User: The target is an anti-sigma factor antagonist from Actinomycetes.

Target sequence: MSFDATLDMAGRTATIRLAGSLDTATAPMFREVIEQASTGPLELLVLNMENLSYMSSAGLRCLLFARQKMGEDTRVMVLGANPEVSRTIRLTGFDQSITMSRHVAD

Starting minibinder: SALNFSAEDAEAVFAEMDSDLDSLLKRYRRAEDDGDDDDAAELADLIRKNFRVWVRLYYRYIRIIDDLDDDDDDDDD

Predicted starting complex, target first:
């Protein structure tokens, strides 16, 4: 099982590109990248999930951590989550705390 | 309920709650696939309630860990 989280900073926007499976074993890697992104002032945090195949409840805890860590002055956006991951986020109501953007046209 | 528990105790609680929430999500998907709309609606409600409890415990856990680190200088001593 592989997982990757890559941070890219551009101005006041941080993008974290996620790939593979986000679960209990891989959540700490994602949390470290969130902490790195939070070291400076941000207007926008983009969580790019286009290549994320799976997300467990541990991943939901990471999203909660990101929302809390960034504070209310930073927008948090989830980009390109697949239908299963999107459904998980919406079922919990967490989509009301972030912005969800659909996968760009096939 | 959060009185005097350690980081290990908190991890065990969250692991169990992770397992419970993942189980509910699996059951929800099964209900959707089977077309059991009433079951799916009930499971969606349970998932949301479980997540609310989860969020409350997570914020309490963070505050407990933060307070223990501030009040506990055992690593220096």
């Amino acid at each position: 099982m592989s997982f990757d989280a890559t941070l890219d900073m551009a101005g006041r926007t941080a993008t974290i590109r996620l790939a593979g499976s986000l679960d209990t074993a891989t959540a700490p890697m994602f949390r470290e990248v969130i902490e790195q992104a939070s070291t400076g002032p941000l207007e926008l945090l983009v969580l790019n999930m286009e290549n994320l195949s799976y997300m467990s409840s541990a991943g939901l805890r990471c999203l909660l951590f990101a929302r809390q860590k960034m504070g209310e002055d930073t927008r948090v956006m989830v980009l390109g989550a697949n239908p299963e991951v999107s459904r998980t986020i919406r079922l919990t109501g967490f989509d009301q705390s972030i912005t969800m953007s659909r996968h760009v046209a096939d | 309920s959060a009185l005097n528990f350690s980081a290990e105790d908190a991890e065990a609680v969250f692991a169990e709650m992770d397992s419970d929430l993942d189980s509910l999500l699996k059951r929800y998907r099964r209900a959707e696939d089977d077309g059991d709309d009433d079951d799916a609606a009930e499971l969606a409600d349970l998932i949301r309630k479980n997540f609310r409890v989860w969020v409350r415990l997570y914020y309490r856990y963070i505050r407990i860990i933060d307070d223990l680190d501030d009040d506990d200088d055992d690593d220096d001593d």

Model: All structures and outcomes here are computed predictions, untested by experiment.

User: Round one makes D18E and I62N in the binder. D18 hydrogen-bonds to target S57 and forms a salt bridge with R61, while I62 grazes target Q68. What happens?

Model: The modelled interface improves, making this the reference. E18 keeps the salt bridge and a backbone hydrogen bond to S57 and reaches target A58, while binder E11 now pairs with R61. N62 stays peripheral. Glutamate's reach may help, though neither substitution is isolated.

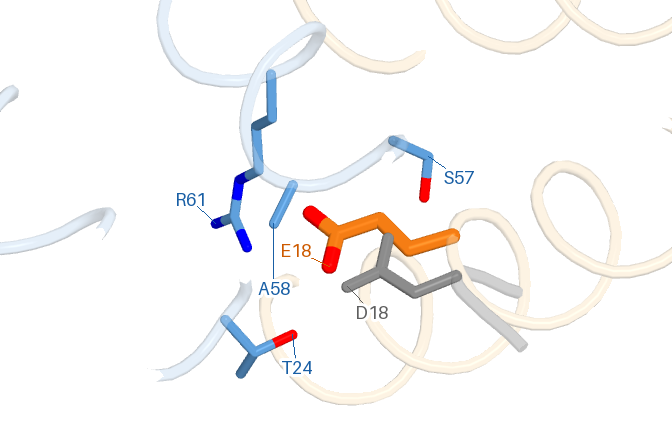
D18E beside target S57, A58 and R61, with the old side chain gray, the new orange and target residues blue. Only one of the repeated predictions is pictured each time, with dashes for its possible hydrogen bonds; the text follows the consensus of the predictions, so the two can differ.

User: What about E32P? E32 forms a salt bridge with target R87.

Model: It ranks lower, and the binder can no longer be placed reliably. Proline removes the charge and probably disrupts the first helix.

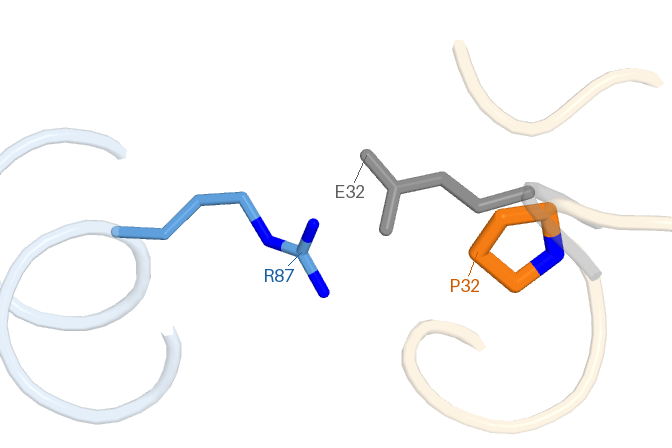
E32P with target R87.

User: Next come L25E and Y28F. L25 rests on target T88, and Y28 on R87 and L91.

Model: The calculation disfavors the pair. E25 hydrogen-bonds to T88, but F28 retains only L91. Burying a carboxylate or losing the R87 contact could be responsible.

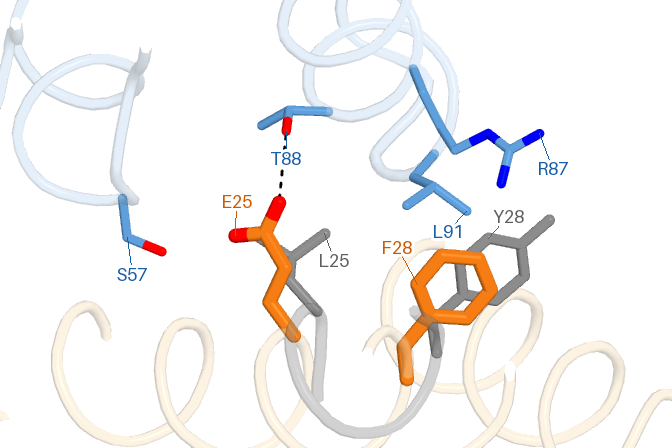
L25E and Y28F near target S57, R87, T88 and L91.

User: And R29F with R48Y? R29 pairs with target E84, and R48 skims target R90 through G93.

Model: Predicted affinity is higher, and both enter the reference. F29 lies against target E84 and R87, Y48 covers T92 and G93, and binder Y28 gains a hydrogen bond to R87. Removing a positive charge near R87 may outweigh the lost salt bridge, but the credit cannot be divided.

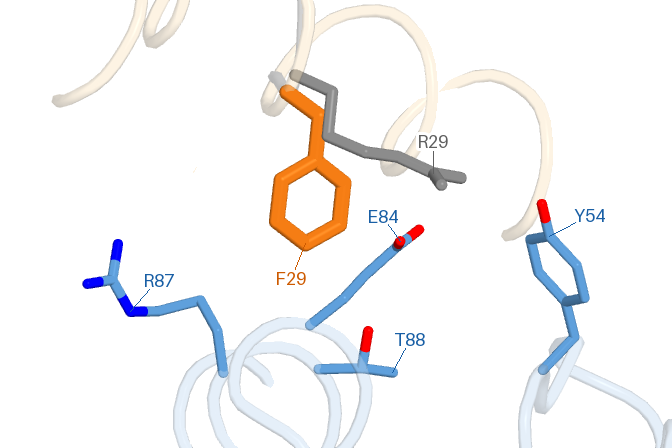
R29F among target Y54, E84, R87 and T88.

User: How does R63S fare? R63 has no lasting target contact.

Model: The ranking is essentially unchanged, so the reference stands. S63 also stays off the interface, though binder N62 gains a hydrogen bond to target Q68.

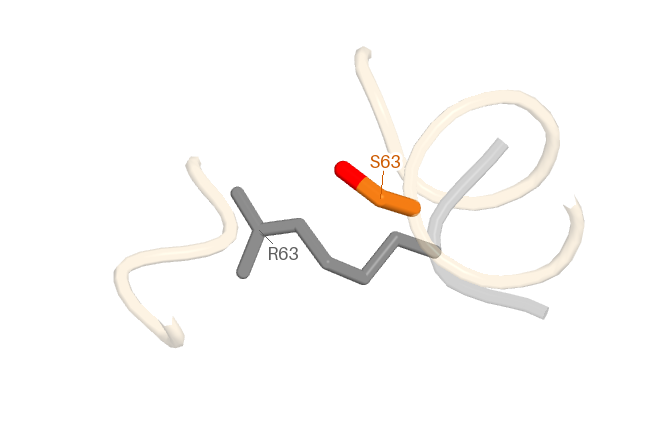
R63S, with no target residue close enough to draw.

User: Consider F14I and E18S. F14 leans on target R61, and E18 contacts S57, A58 and R61.

Model: The modelled interface deteriorates. I14 only brushes R61, and S18 keeps just the backbone hydrogen bond to S57. Both loosen the hold on R61, which likely explains the loss.

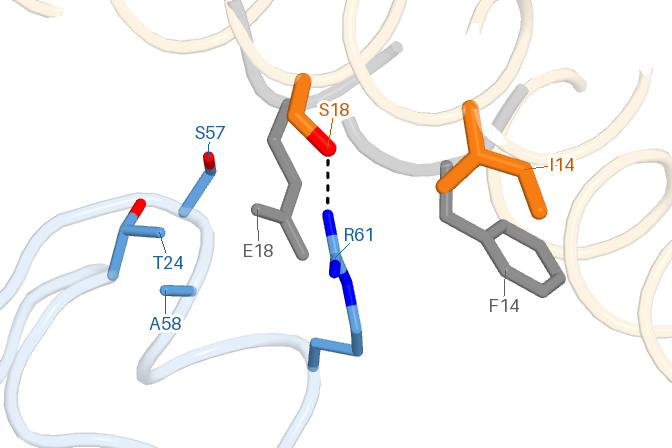
E18S and F14I near target S57, A58 and R61.

User: What does W54F do? Binder W54 sits against target R61.

Model: The predicted effect is positive, and F54 joins the reference. It keeps R61 and adds target L64, suggesting that the smaller ring fits better between the arginine's stalk and the leucine.

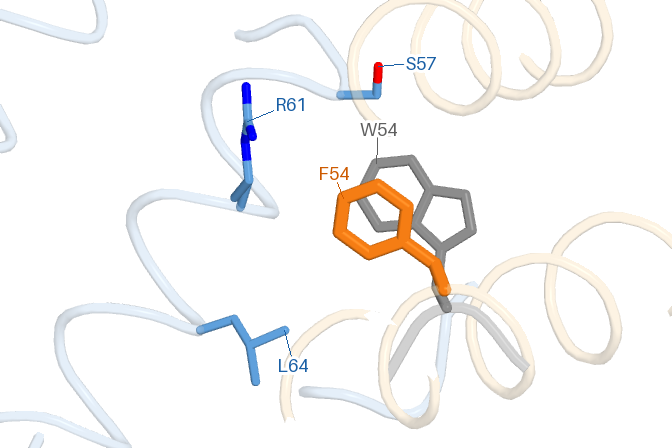
W54F with target S57, R61 and L64.

User: And E18Y? E18 touches target S57 and A58 and pairs with R61.

Model: Predicted affinity is far lower. Y18 still contacts S57 and even hydrogen-bonds to R61, but the salt bridge and A58 contact disappear. A bulky neutral ring seems a poor replacement for the carboxylate.

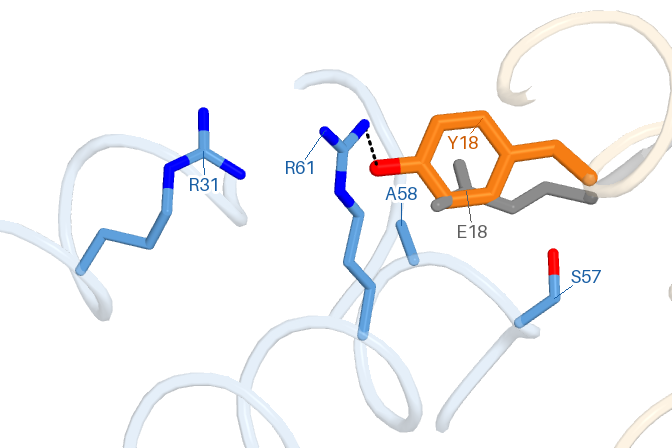
E18Y near target R31, S57, A58 and R61.

User: Now Y48R and Y58V. Y48 covers target T92 and G93, while Y58 lies along R61, L64 and Q68, hydrogen-bonding to the last.

Model: This design ranks lower. R48 makes only glancing contacts, and V58 retains just L64. Valine is probably too short to span the tyrosine's site, although this round alone cannot assign the loss.

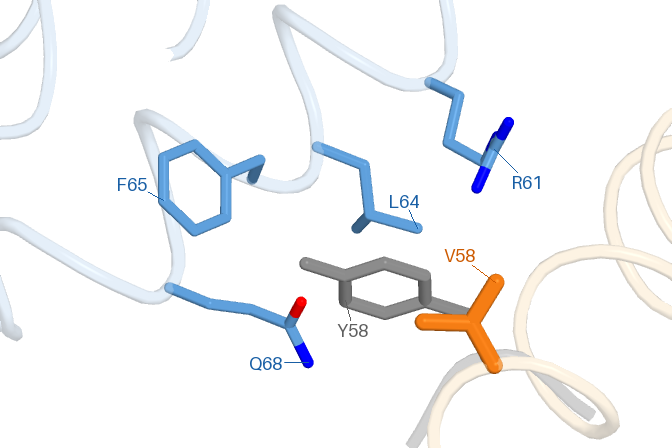
Y58V with target R61, L64, F65 and Q68.

User: Suppose Y48R comes with L25F instead. L25 touches target T88, and Y48 meets T92 and G93.

Model: The predicted effect is neutral, and neither is kept. F25 extends to target L60 and L91, while R48 hydrogen-bonds to the backbone of R90 and L91. Arginine's being tolerated here points toward Y58V as the previous round's problem.

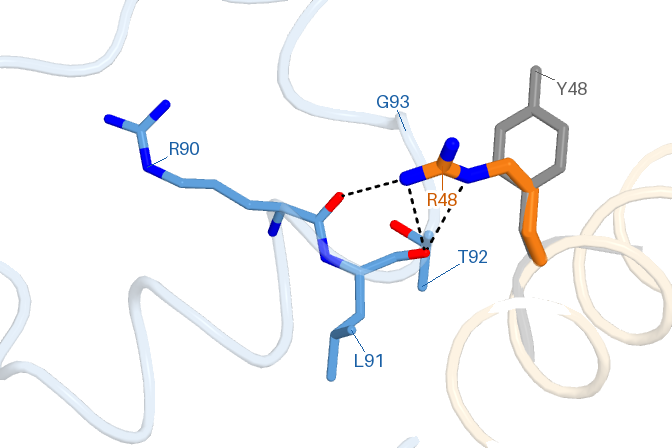
Y48R beside target R90, L91, T92 and G93.

User: What about V55A with R63S? V55 touches target L64, and R63 has no steady partner.

Model: They rank level with the reference, which stays. A55 still reaches L64, so a small side chain apparently suffices. Binder Y58 loses its hydrogen bond to target Q68 but gains contact with F65.

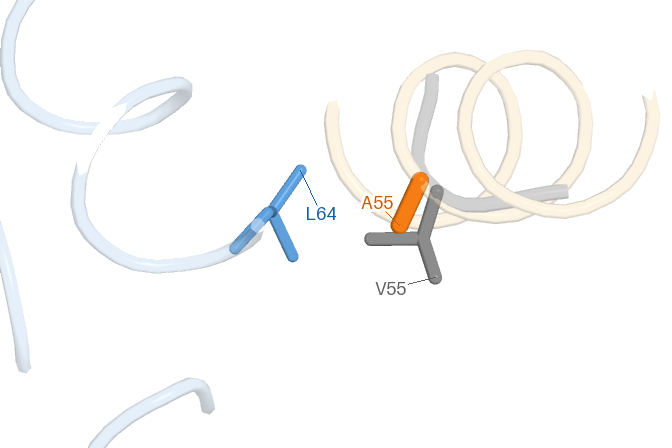
V55A with target L64.

User: And L25F with R63S? L25 rests on target T88, while R63 lies off the interface.

Model: The calculation shows no real preference, so neither is adopted. F25 again adds target L60 and L91, while binder D22 loses some contact with target S57.

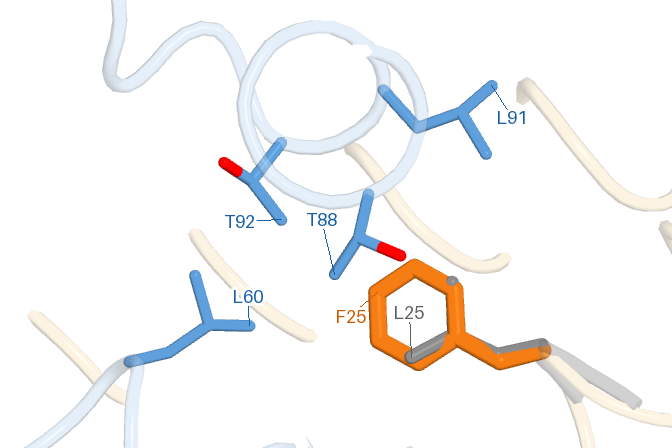
L25F among target L60, T88, L91 and T92.

User: Next is D22H. D22 hydrogen-bonds to the backbone and side chain of target S57.

Model: The predicted effect is negative. H22 merely grazes target Y54, S56 and S57, and binder F51 and Y58 lose contacts too. Aspartate's compact hydrogen bonding probably helps seat the whole binder.

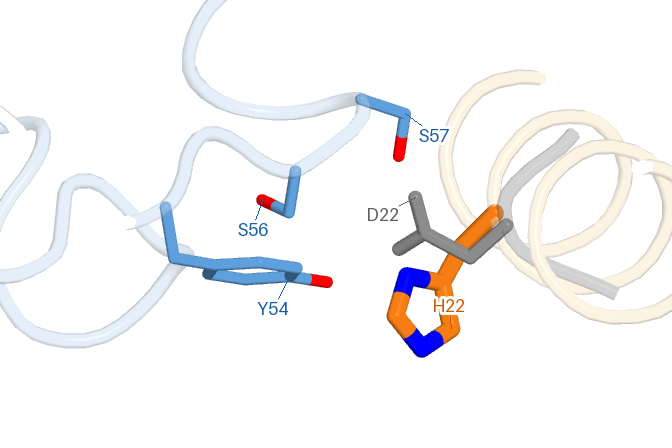
D22H near target Y54, S56 and S57.

User: What does L25F do alone, replacing the leucine against target T88?

Model: Predicted affinity is about the same, and L25 stays. The ring reaches target L60 and L91, but binder D22 again sits less snugly on target S57, perhaps offsetting the gain.

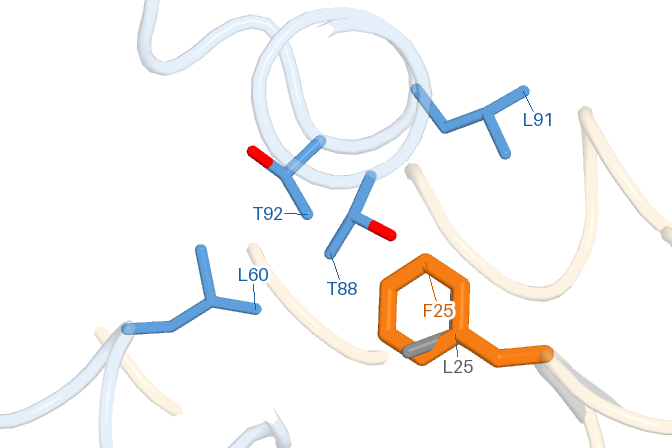
L25F with target L60, T88, L91 and T92.

User: How about E11K and I47V? E11 pairs with target R61, and I47 touches L91.

Model: The modelled interface deteriorates. V47 still meets L91, whereas K11 has no stable partner. Reversing the charge beside R61 is the likelier cause, though the shorter valine may contribute.

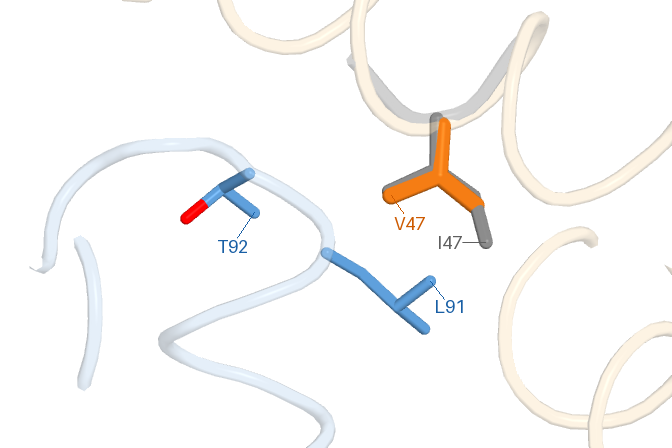
I47V with target L91 and T92.

User: And E11Q with Y28L? E11 has its salt bridge to target R61, and Y28 lies on R87 and L91, hydrogen-bonding to R87.

Model: The calculation strongly disfavors them. Q11 offers R61 only a neutral hydrogen bond, and L28 keeps L91 but loses R87. Weaker engagement of both arginines plausibly explains the drop, in unknown shares.

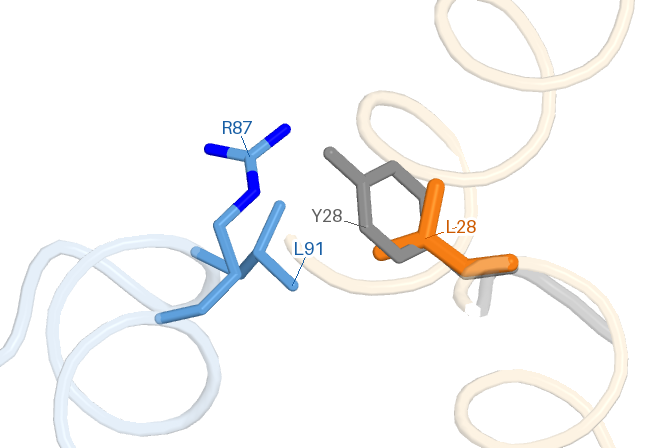
Y28L with target R87 and L91.

User: Which design is best overall, and what does this target want?

Model: The reference from round seven, carrying D18E, R29F, R48Y, W54F and I62N, ranks far higher than the start and has a confidently predicted interface.

Final sequence: SALNFSAEDAEAVFAEMESDLDSLLKRYFRAEDDGDDDDAAELADLIYKNFRVFVRLYYRYNRIIDDLDDDDDDDDD

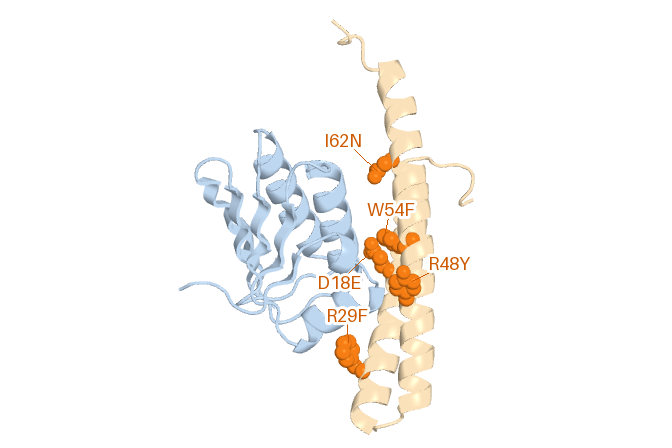
The final complex, with the target pale blue, the binder pale orange and side chains that differ from the start as orange spheres.

The predictions favor surrounding target R61 with acidic side chains at binder positions 11 and 18 and aromatic rings at 14, 54 and 58, with phenylalanine preferred over tryptophan at 54. They also favor binder D22 hydrogen-bonding to target S57, and binder Y28 and F29 against target R87, though several of these preferences rest on paired substitutions.

Binder L25, I47 and F51 supply nonpolar cover across target L60, T88, L91, T92 and F94. Binder position 25 also accepts phenylalanine, 48 arginine, 55 alanine and 63 serine, without predicted gain.

The calculations argue against proline at binder position 32, tyrosine at 18 and histidine at 22 and, less conclusively, against a charge at 25, removing the acid at 11, or trimming the aromatics at 14, 28 and 58.